Mutating an antibody Fv against dual specificity protein phosphatase 23

The antibody covered a surface of dual specificity protein phosphatase 23, from Patellogastropoda, made up of an N-terminal loop, short strands flanking an acidic turn, and several surrounding helices. All structures and binding effects described here were computed, not measured.

Target sequence: MEGQFPLHFSWIVEDELCALAFPHLKDNLRYLVCNNVGYLVSLTAERSPDIQGFEDVIFPDLELVTIGIKDFTAPSLEQVKIFLQIMEQGKQNRKAVAIHCAHGKGRTGTIAACYLVKTYGLTSQQALDKVRQLRPGSVETVTQEQLVAEFETWYKDKLL

Starting Fv: VH: EVQLVESGGGLVQPGGSLRLSCAASGFDIAFYSMHWVRQAPGKGLEWVASIRATYGYTSYADSVKGRFTISADTSKNTAYLQMNSLRAEDTAVYYCARLARSSNNPERNSYWGQGTLVTVSS VL: DIQMTQSPSSLSASVGDRVTITCRASQSVYFNLAWYQQKPGKAPKLLIYSASILQSGVPSRFSGSRSGTDFTLTISSLQPEDFATYYCQQNASYPYTFGQGTKVEIK

A model of the two together, with the target as the first chain:
Amino acid sequence: MEGQFPLHFSWIVEDELCALAFPHLKDNLRYLVCNNVGYLVSLTAERSPDIQGFEDVIFPDLELVTIGIKDFTAPSLEQVKIFLQIMEQGKQNRKAVAIHCAHGKGRTGTIAACYLVKTYGLTSQQALDKVRQLRPGSVETVTQEQLVAEFETWYKDKLL
Amino acid sequence: EVQLVESGGGLVQPGGSLRLSCAASGFDIAFYSMHWVRQAPGKGLEWVASIRATYGYTSYADSVKGRFTISADTSKNTAYLQMNSLRAEDTAVYYCARLARSSNNPERNSYWGQGTLVTVSS
Amino acid sequence: DIQMTQSPSSLSASVGDRVTITCRASQSVYFNLAWYQQKPGKAPKLLIYSASILQSGVPSRFSGSRSGTDFTLTISSLQPEDFATYYCQQNASYPYTFGQGTKVEIK
Repeated sequence: MEGQFPLHFSWIVEDELCALAFPHLKDNLRYLVCNNVGYLVSLTAERSPDIQGFEDVIFPDLELVTIGIKDFTAPSLEQVKIFLQIMEQGKQNRKAVAIHCAHGKGRTGTIAACYLVKTYGLTSQQALDKVRQLRPGSVETVTQEQLVAEFETWYKDKLL
Repeated sequence: EVQLVESGGGLVQPGGSLRLSCAASGFDIAFYSMHWVRQAPGKGLEWVASIRATYGYTSYADSVKGRFTISADTSKNTAYLQMNSLRAEDTAVYYCARLARSSNNPERNSYWGQGTLVTVSS
Repeated sequence: DIQMTQSPSSLSASVGDRVTITCRASQSVYFNLAWYQQKPGKAPKLLIYSASILQSGVPSRFSGSRSGTDFTLTISSLQPEDFATYYCQQNASYPYTFGQGTKVEIK
């Protein structure tokens, strides 16, 4: 019965970016490491995974990074930029990145959509559609949808 | 509908070269790892190579390292296997595939082409 | 490299029989184990992924389980369309590896 894999786990882009619900178990973290994840990005402002309770179980190649977003709200553009820097670090180190919030849908889906806009050149609507296809119920609020569109506009202006 | 269609198989002499193609439709290969898996006549499945096209990451079975090169062209939604220095033991049906990945969200999680036969014989 | 040792290499069974196929990994793969079915002249078809999750559209008589590095595919009541070769495959680390296959034949 022990060792169940992470709840709501899926790859958004295989071997680059995966998403999950809140990782309650050390075997959830072992699963991520076994799948070459080097960065776990926690989007929950309300709580963090208990990584300190796992320190006697060695995860030397897994780094926890917190970008706390209030539940049911959108990230700021600065929070998206921080996440994109982590993705670049993962690319440089040949490690995948995992993101989570409580259920792996609203906040997680919003950040993932922004990644797809920047990295794969999708429009905001194409990115929302892709994330929702891969993870049903993703991007839960109008404000979250609007942030993805705002990010696309900002990114296009930056390229000019 | 997802489809993978292999082409480029045929008869080739030992030491020769051949390039296989895998045309994908119904999904964008930029978001998935693409795999080649082969099966010698009467034998089991052998994983050959994989590519993550956008990052350019590749992996190979030891039996083909240095001789085979996997590549992809995302603008054509096509993966390729360049096979050099072919040997008799490379004779097999070659499949292009998306192999299963871990997930607990619903989606069909694997797709295979029909295979293309490569025969290495003098 | 992770070796996958599959047993038996072949078996004969009758329609309605319970069939069990096992696969052992040479080191831990956690849940990164899939089961494929292949019929003659056809490409493999995914049955089970993540050790125990049934692929959509696969009949519920198929099930998978894990105990440490030992994995089991079970067919609870064999049907005529289940006579095929079955392969396990680890997807924990490159190179990915298959078991050698189990041919299930009609008795």

Residues are numbered sequentially along each chain. Each candidate was made from, and compared with, the baseline, meaning the best design up to that point.

The first candidate, heavy-chain R101M, was predicted to bind far more weakly. In CDR-H3, Arg101 had formed a salt bridge with target Asp15, hydrogen-bonded to target Asn35 and rested against target Trp11 and Glu14. With methionine, no reliable complex emerged. Methionine is similarly long and flexible but uncharged, so the acidic turn probably needed the charge and hydrogen bonding of arginine.

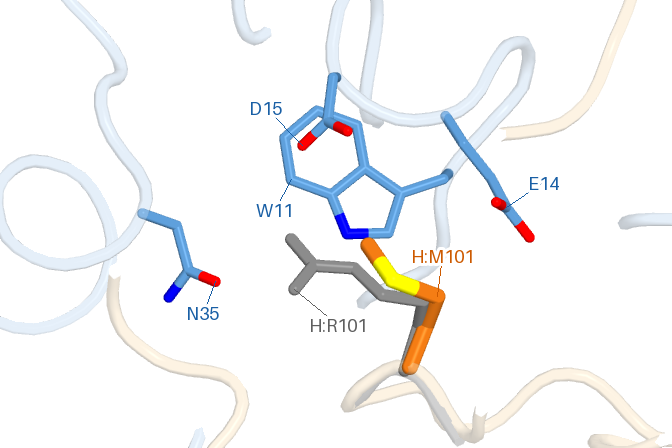
Heavy-chain R101M near target Trp11, Glu14, Asp15 and Asn35, with the old side chain gray, the new one orange and target residues blue. Throughout, dashed lines are the polar contacts of just the one model drawn; the description keeps to bonds found in a majority of the models.

Light-chain N91D, in CDR-L3, gave a better predicted binder and became the baseline. Asparagine had made no consistent contact, and aspartate only grazed target Asn35. Target Phe5 exchanged light-chain Ser50 and Ile53 for heavy-chain Ser102 as a partner. These contacts did not explain the gain.

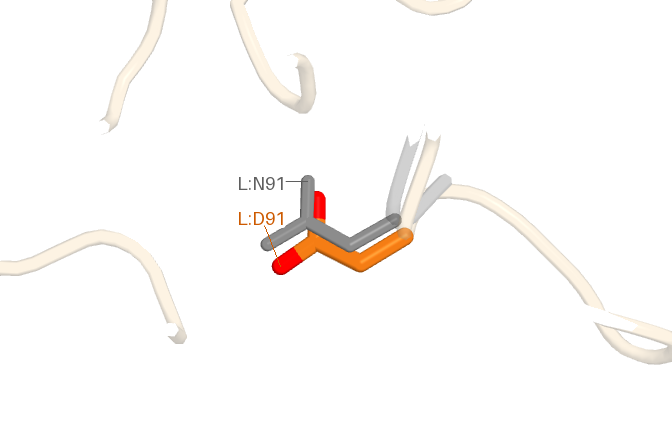
Light-chain N91D, with no target residue near enough to be drawn.

With heavy-chain Y57D, the modelled interaction got weaker. This CDR-H2 tyrosine had hydrogen-bonded to the backbone of target Lys91 and lain against target Lys91 and Arg94. Aspartate made a salt bridge with Arg94 instead, while heavy-chain Arg52 lost its bonds to target Glu14, Glu16 and Tyr120. The new charge pair apparently could not make up for the shorter reach and the disturbance nearby.

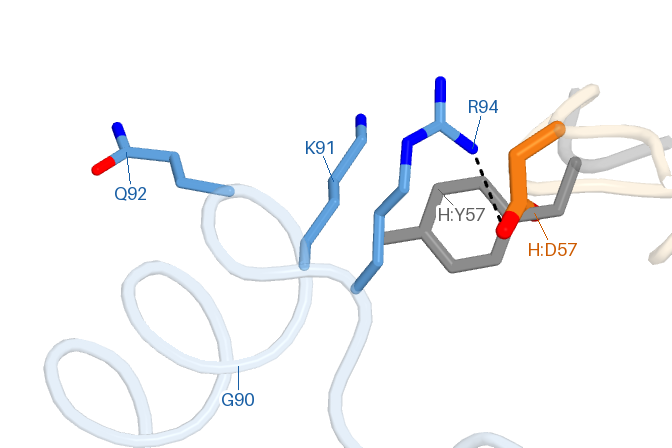
Heavy-chain Y57D beside target Gly90, Lys91, Gln92 and Arg94.

Heavy-chain Y32S was expected to be a weaker binder. The CDR-H1 ring had leaned on target Glu14, which serine scarcely reached, and heavy-chain Asn104 lost hydrogen bonds to the backbone of target His8 and Phe9. The ring may have both covered the target and steadied the neighboring CDR-H3.

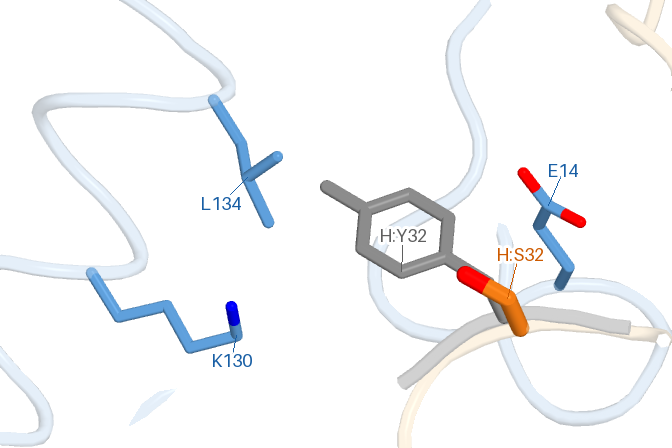
Heavy-chain Y32S with target Glu14, Lys130 and Leu134.

Heavy-chain R52H, Y55R, L99R and N105R together made a far poorer predicted binder, with no dependable placement on the target. In the baseline, heavy-chain Arg52 had paired with target Glu16, and heavy-chain Tyr55 had hydrogen-bonded to target Tyr115 and touched Lys91. The other two positions had been marginal. Arginine near target Lys91 might have been repelled, but no single mutation could be blamed.

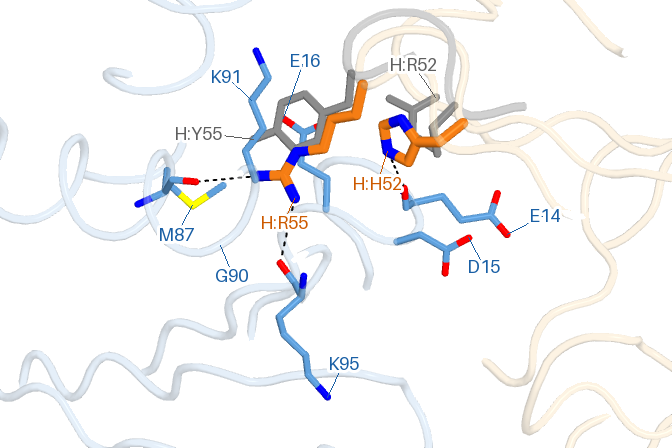
Heavy-chain Y55R and R52H near target Glu14, Asp15, Glu16 and Lys91.

Heavy-chain Y55W was predicted to bind more tightly and was carried forward. Tryptophan kept the tyrosine's hydrogen bond to target Tyr115 and its packing against target Glu16 and Lys91. It also hydrogen-bonded to Glu16 and extended onto target Met87 and Gly90. The larger ring probably filled this helix-side site better while still offering a hydrogen-bond donor.

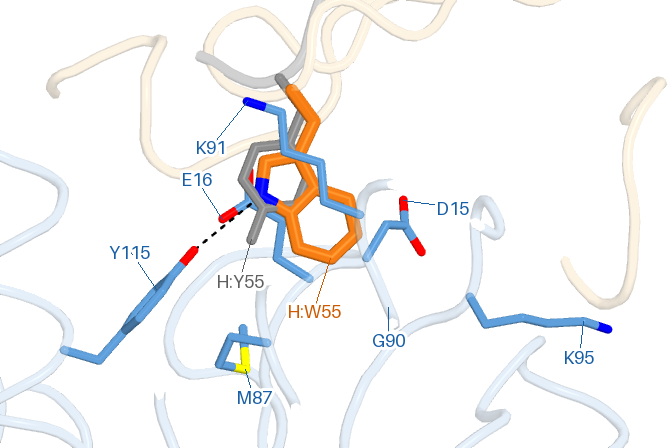
Heavy-chain Y55W among target Glu16, Met87, Gly90, Lys91 and Tyr115.

Heavy-chain S102A left predicted binding about the same and was not adopted. Serine had only brushed target Phe9, Trp11 and Tyr31. Alanine settled against target Phe5 and Tyr31, while heavy-chain Arg101 lost contact with target Trp11. The hydroxyl seemed dispensable in these aromatic surroundings.

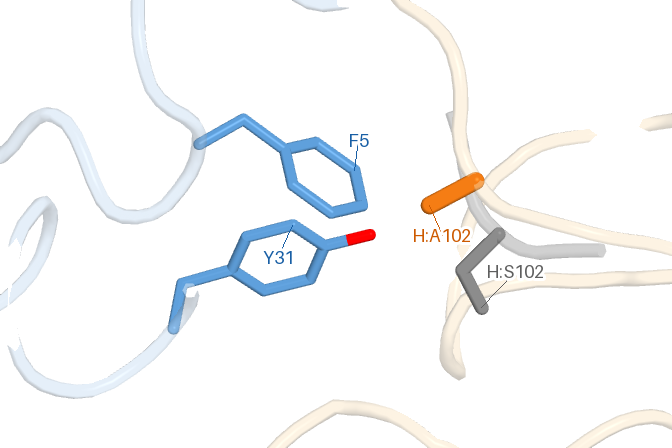
Heavy-chain S102A beside target Phe5 and Tyr31.

The candidate combining heavy-chain S33G, S59N and R101S with light-chain Y96N was far inferior by the score. Heavy-chain Ser101 hydrogen-bonded to target Glu14 but lacked arginine's salt bridge with target Asp15. Heavy-chain Gly33 kept its backbone bond to Glu14 but lost serine's bond to Asp15, and the other two positions gave up faint contacts. Stripping Asp15 of partners was a plausible cause, consistent with R101M.

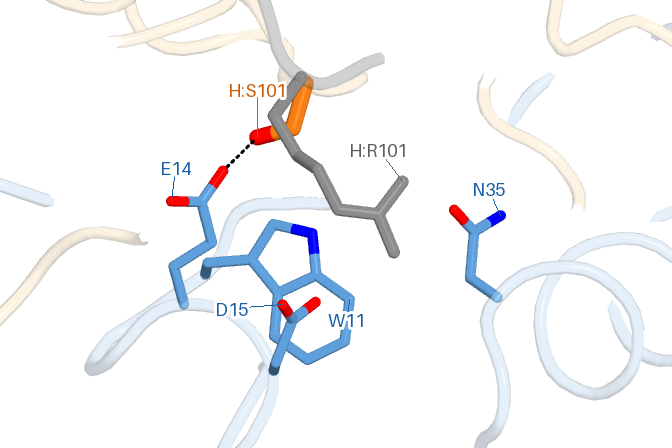
Heavy-chain R101S with target Trp11, Glu14, Asp15 and Asn35.

The modelled interaction got stronger with heavy-chain R52G, R108E and N109D plus light-chain A92I, and all four entered the baseline. Glycine gave up heavy-chain Arg52's salt bridge with target Glu16 and its bond to the target Glu14 backbone. However, heavy-chain Thr54 gained a backbone hydrogen bond to Glu16, and heavy-chain Ala30 gained one to target Tyr120. Light-chain Ile92 packed against target Cys34 and Asn35, where alanine had hardly reached, while heavy-chain positions 108 and 109 made no steady contact. Removing the arginine may have let CDR-H2 settle closer, although the credit could not be divided.

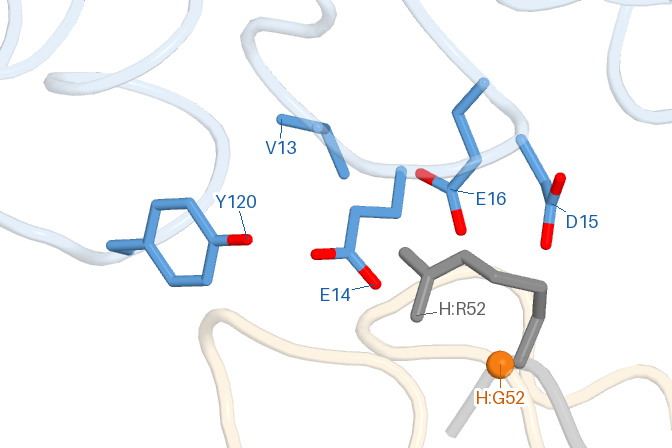
Heavy-chain R52G near target Glu14, Asp15, Glu16 and Tyr120.

Heavy-chain Y57K with light-chain Y30W, N32D and I92R produced a poorer predicted binder. Heavy-chain Lys57 lost the bond to the target Lys91 backbone. Light-chain Trp30 left target Tyr31 and Cys34 for target Glu2 and Gly3. Light-chain Asp32 still bonded to Tyr31 but no longer to target Asn35, and light-chain Arg92 likewise lost Asn35. A looser fit along this helix may have contributed.

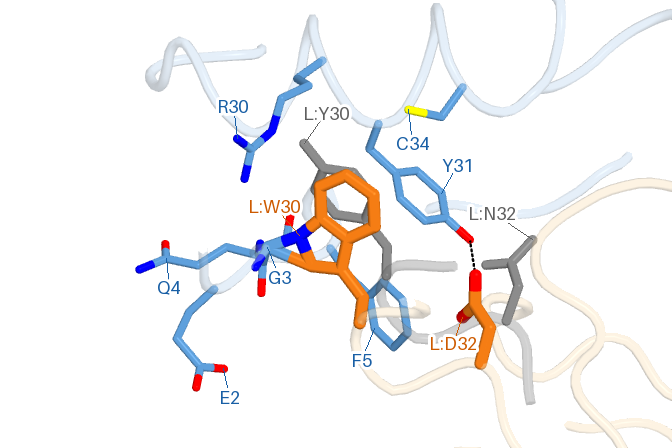
Light-chain Y30W and N32D near target Glu2, Gly3, Phe5, Arg30, Tyr31 and Cys34.

A candidate carrying heavy-chain N104D and N105D and light-chain F31S and Y94E was predicted to bind more weakly. Heavy-chain Asn104 had bonded through its side chain to the backbone of target Pro6, His8 and Phe9, and aspartate kept only the His8 bond and the main-chain link to Phe9. That fitted aspartate's inability to donate side-chain hydrogen bonds. Heavy-chain Asp105 slipped off His8, light-chain Ser31 lost target Gln4 and Phe5, and light-chain Glu94 lost tyrosine's bond to target Asp15. Any of these could have mattered.

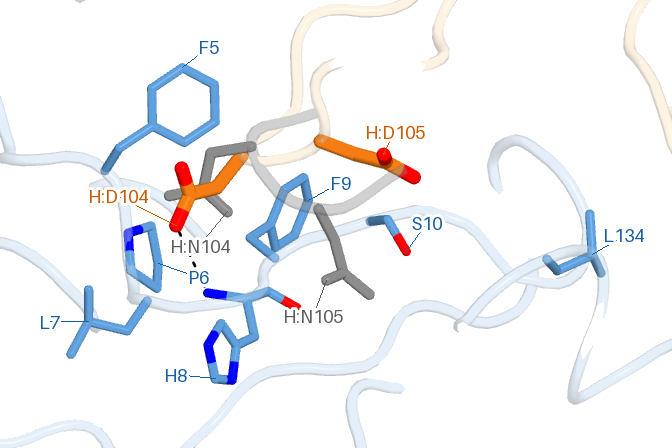
Heavy-chain N104D and N105D along target Phe5, Pro6, His8, Phe9 and Leu134.

Heavy-chain A30H, Y32D and N105D with light-chain N32D were expected to give a much weaker binder. No trustworthy complex was obtained. The original residues had engaged target Tyr120, Lys130, His8, and Tyr31 with Asn35, respectively. Added negative charge near the acidic turn was one possible cause among several.

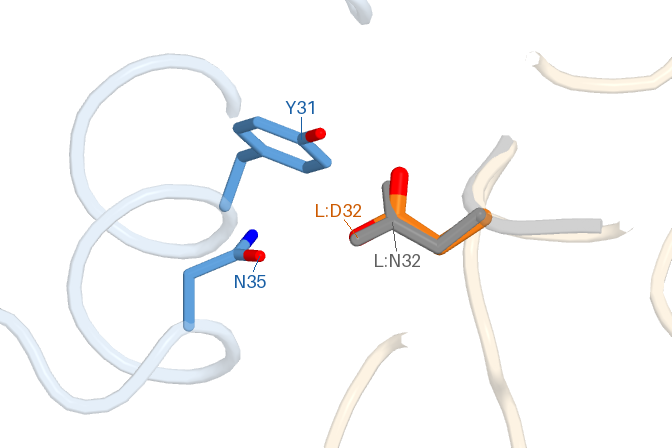
Light-chain N32D, laid onto the baseline pose, with target Tyr31 and Asn35.

Heavy-chain A30S, Y57R and E107G made little difference to the modelled interaction, and the baseline stood. Heavy-chain Ser30 retained the backbone bond to target Tyr120, and heavy-chain position 107 stayed out of contact. Heavy-chain Arg57 lay against target Arg94 and bonded to its backbone in place of target Lys91's. This may have offset the cost of neighboring positive charges.

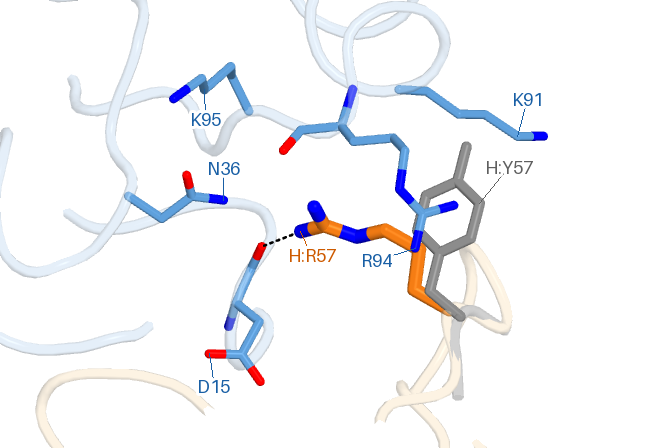
Heavy-chain Y57R near target Lys91, Arg94 and Lys95.

Heavy-chain Y32G with light-chain Y30I and I92L was inferior by the score. Heavy-chain Gly32 lost the hydrogen bond that tyrosine was by then making to target Lys130. Light-chain Ile30 kept target Tyr31 and Cys34 but lost Arg30, and light-chain Leu92 only skimmed target Cys34 and Asn35. Reduced coverage was the likely theme, in line with Y32S.

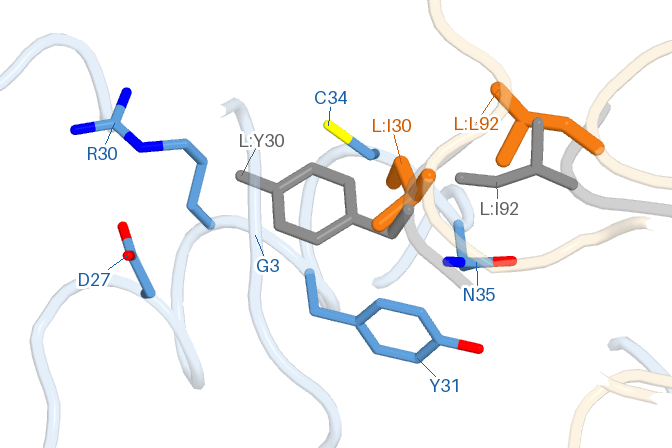
Light-chain Y30I and I92L beside target Arg30, Tyr31, Cys34 and Asn35.

With heavy-chain G56R, R101W and N105P, predicted binding was far weaker, and no convincing pose was found. Heavy-chain Gly56 had sat at the edge of target Glu16, and heavy-chain Asn105 against target His8. Tryptophan could not reproduce the salt bridge to target Asp15, though crowding in CDR-H2 or a proline-stiffened CDR-H3 might also have hurt.

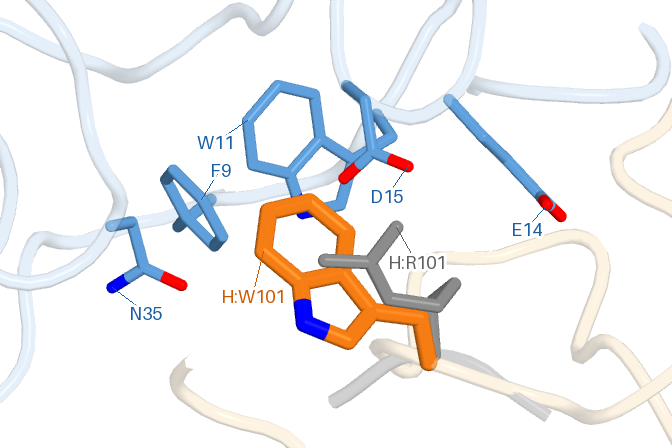
Heavy-chain R101W, laid onto the baseline pose, with target Trp11, Glu14, Asp15 and Asn35.

Heavy-chain T54M, S102A and P106K yielded a stronger expected binder, which became the baseline. Heavy-chain Met54 lost threonine's side-chain bond to target Glu16 but kept the backbone bond and the packing on target Thr119 and Tyr120. Heavy-chain Ala102 met target Phe5, and heavy-chain Lys106 gave up proline's contact with target Pro136. Heavy-chain Phe31 regained target Val13, Leu116 and its main-chain bond to Glu14. Since S102A alone had been neutral earlier, the other mutations or the combination probably mattered, perhaps by reseating CDR-H1.

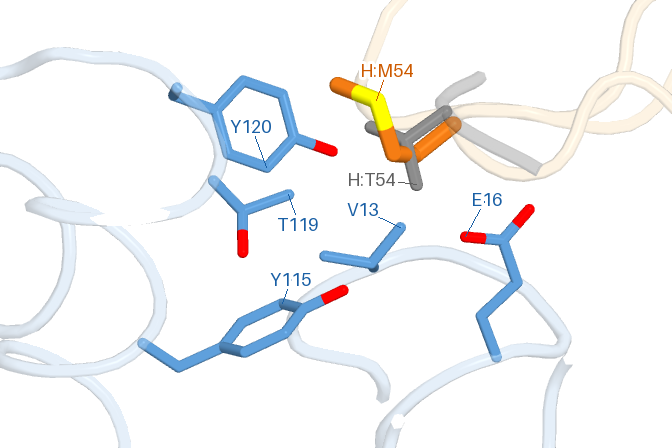
Heavy-chain T54M with target Val13, Glu16, Tyr115, Thr119 and Tyr120.

Heavy-chain F31E, G56R and S103Y were predicted to bind much more weakly, leaving no reliable pose. Heavy-chain Phe31 had nestled among target Val13, Leu116, Tyr120 and Lys130, a largely nonpolar site that would suit glutamate poorly. The small heavy-chain Gly56 and Ser103, beside target Glu16 and Ser10, had also been replaced by bulky residues, so the cause stayed uncertain.

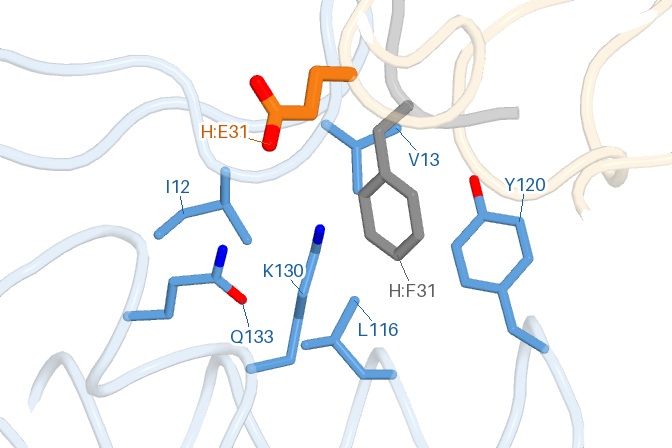
Heavy-chain F31E among target Val13, Leu116, Tyr120 and Lys130.

The best design overall carried heavy-chain R52G, T54M, Y55W, S102A, P106K, R108E and N109D, with light-chain N91D and A92I. It was a far better predicted binder than the start, and its interface was modelled with confidence.

Final Fv: VH: EVQLVESGGGLVQPGGSLRLSCAASGFDIAFYSMHWVRQAPGKGLEWVASIGAMWGYTSYADSVKGRFTISADTSKNTAYLQMNSLRAEDTAVYYCARLARASNNKEEDSYWGQGTLVTVSS VL: DIQMTQSPSSLSASVGDRVTITCRASQSVYFNLAWYQQKPGKAPKLLIYSASILQSGVPSRFSGSRSGTDFTLTISSLQPEDFATYYCQQDISYPYTFGQGTKVEIK

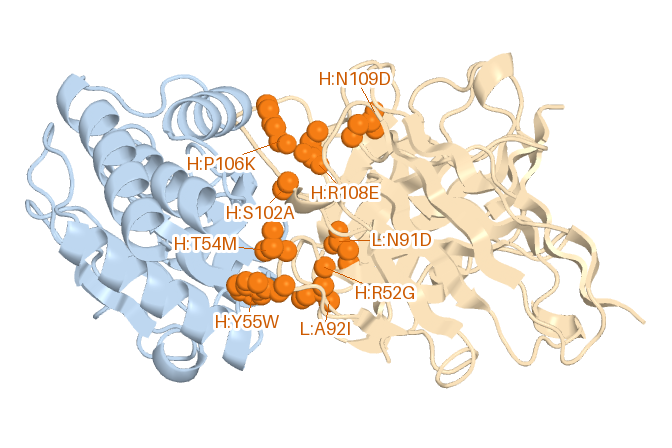
The whole final complex, with the target pale blue, the binder pale orange and side chains that differ from the start as orange spheres.

At the target's acidic turn, the predictions favored arginine at heavy-chain 101, paired with Asp15, and tyrosine at heavy-chain 32, over Glu14. Target Glu16 did not need a salt bridge, and was held in the end by the backbone of heavy-chain residues 53 to 55. Beside the helices, the predictions favored tryptophan at heavy-chain 55 against target Gly90 and Lys91, and a long side chain such as tyrosine at heavy-chain 57, able to bond to the target backbone near Lys91 and Arg94.

Evidence from combined mutations was less direct. It favored phenylalanine at heavy-chain 31 between target Val13, Leu116 and Tyr120, and asparagine at heavy-chain 104 to bond with the backbone of the target's N-terminal loop. Along the target helix from Arg30 to Asn35, it favored light-chain Tyr30, Asn32 and Ile92.

The predictions argued against removing the charge at heavy-chain 101, shrinking heavy-chain 32, or trading the ring at heavy-chain 57 for a short acid. More tentatively, they discouraged bulk at heavy-chain 56 and acidic replacements at heavy-chain 31 or 104.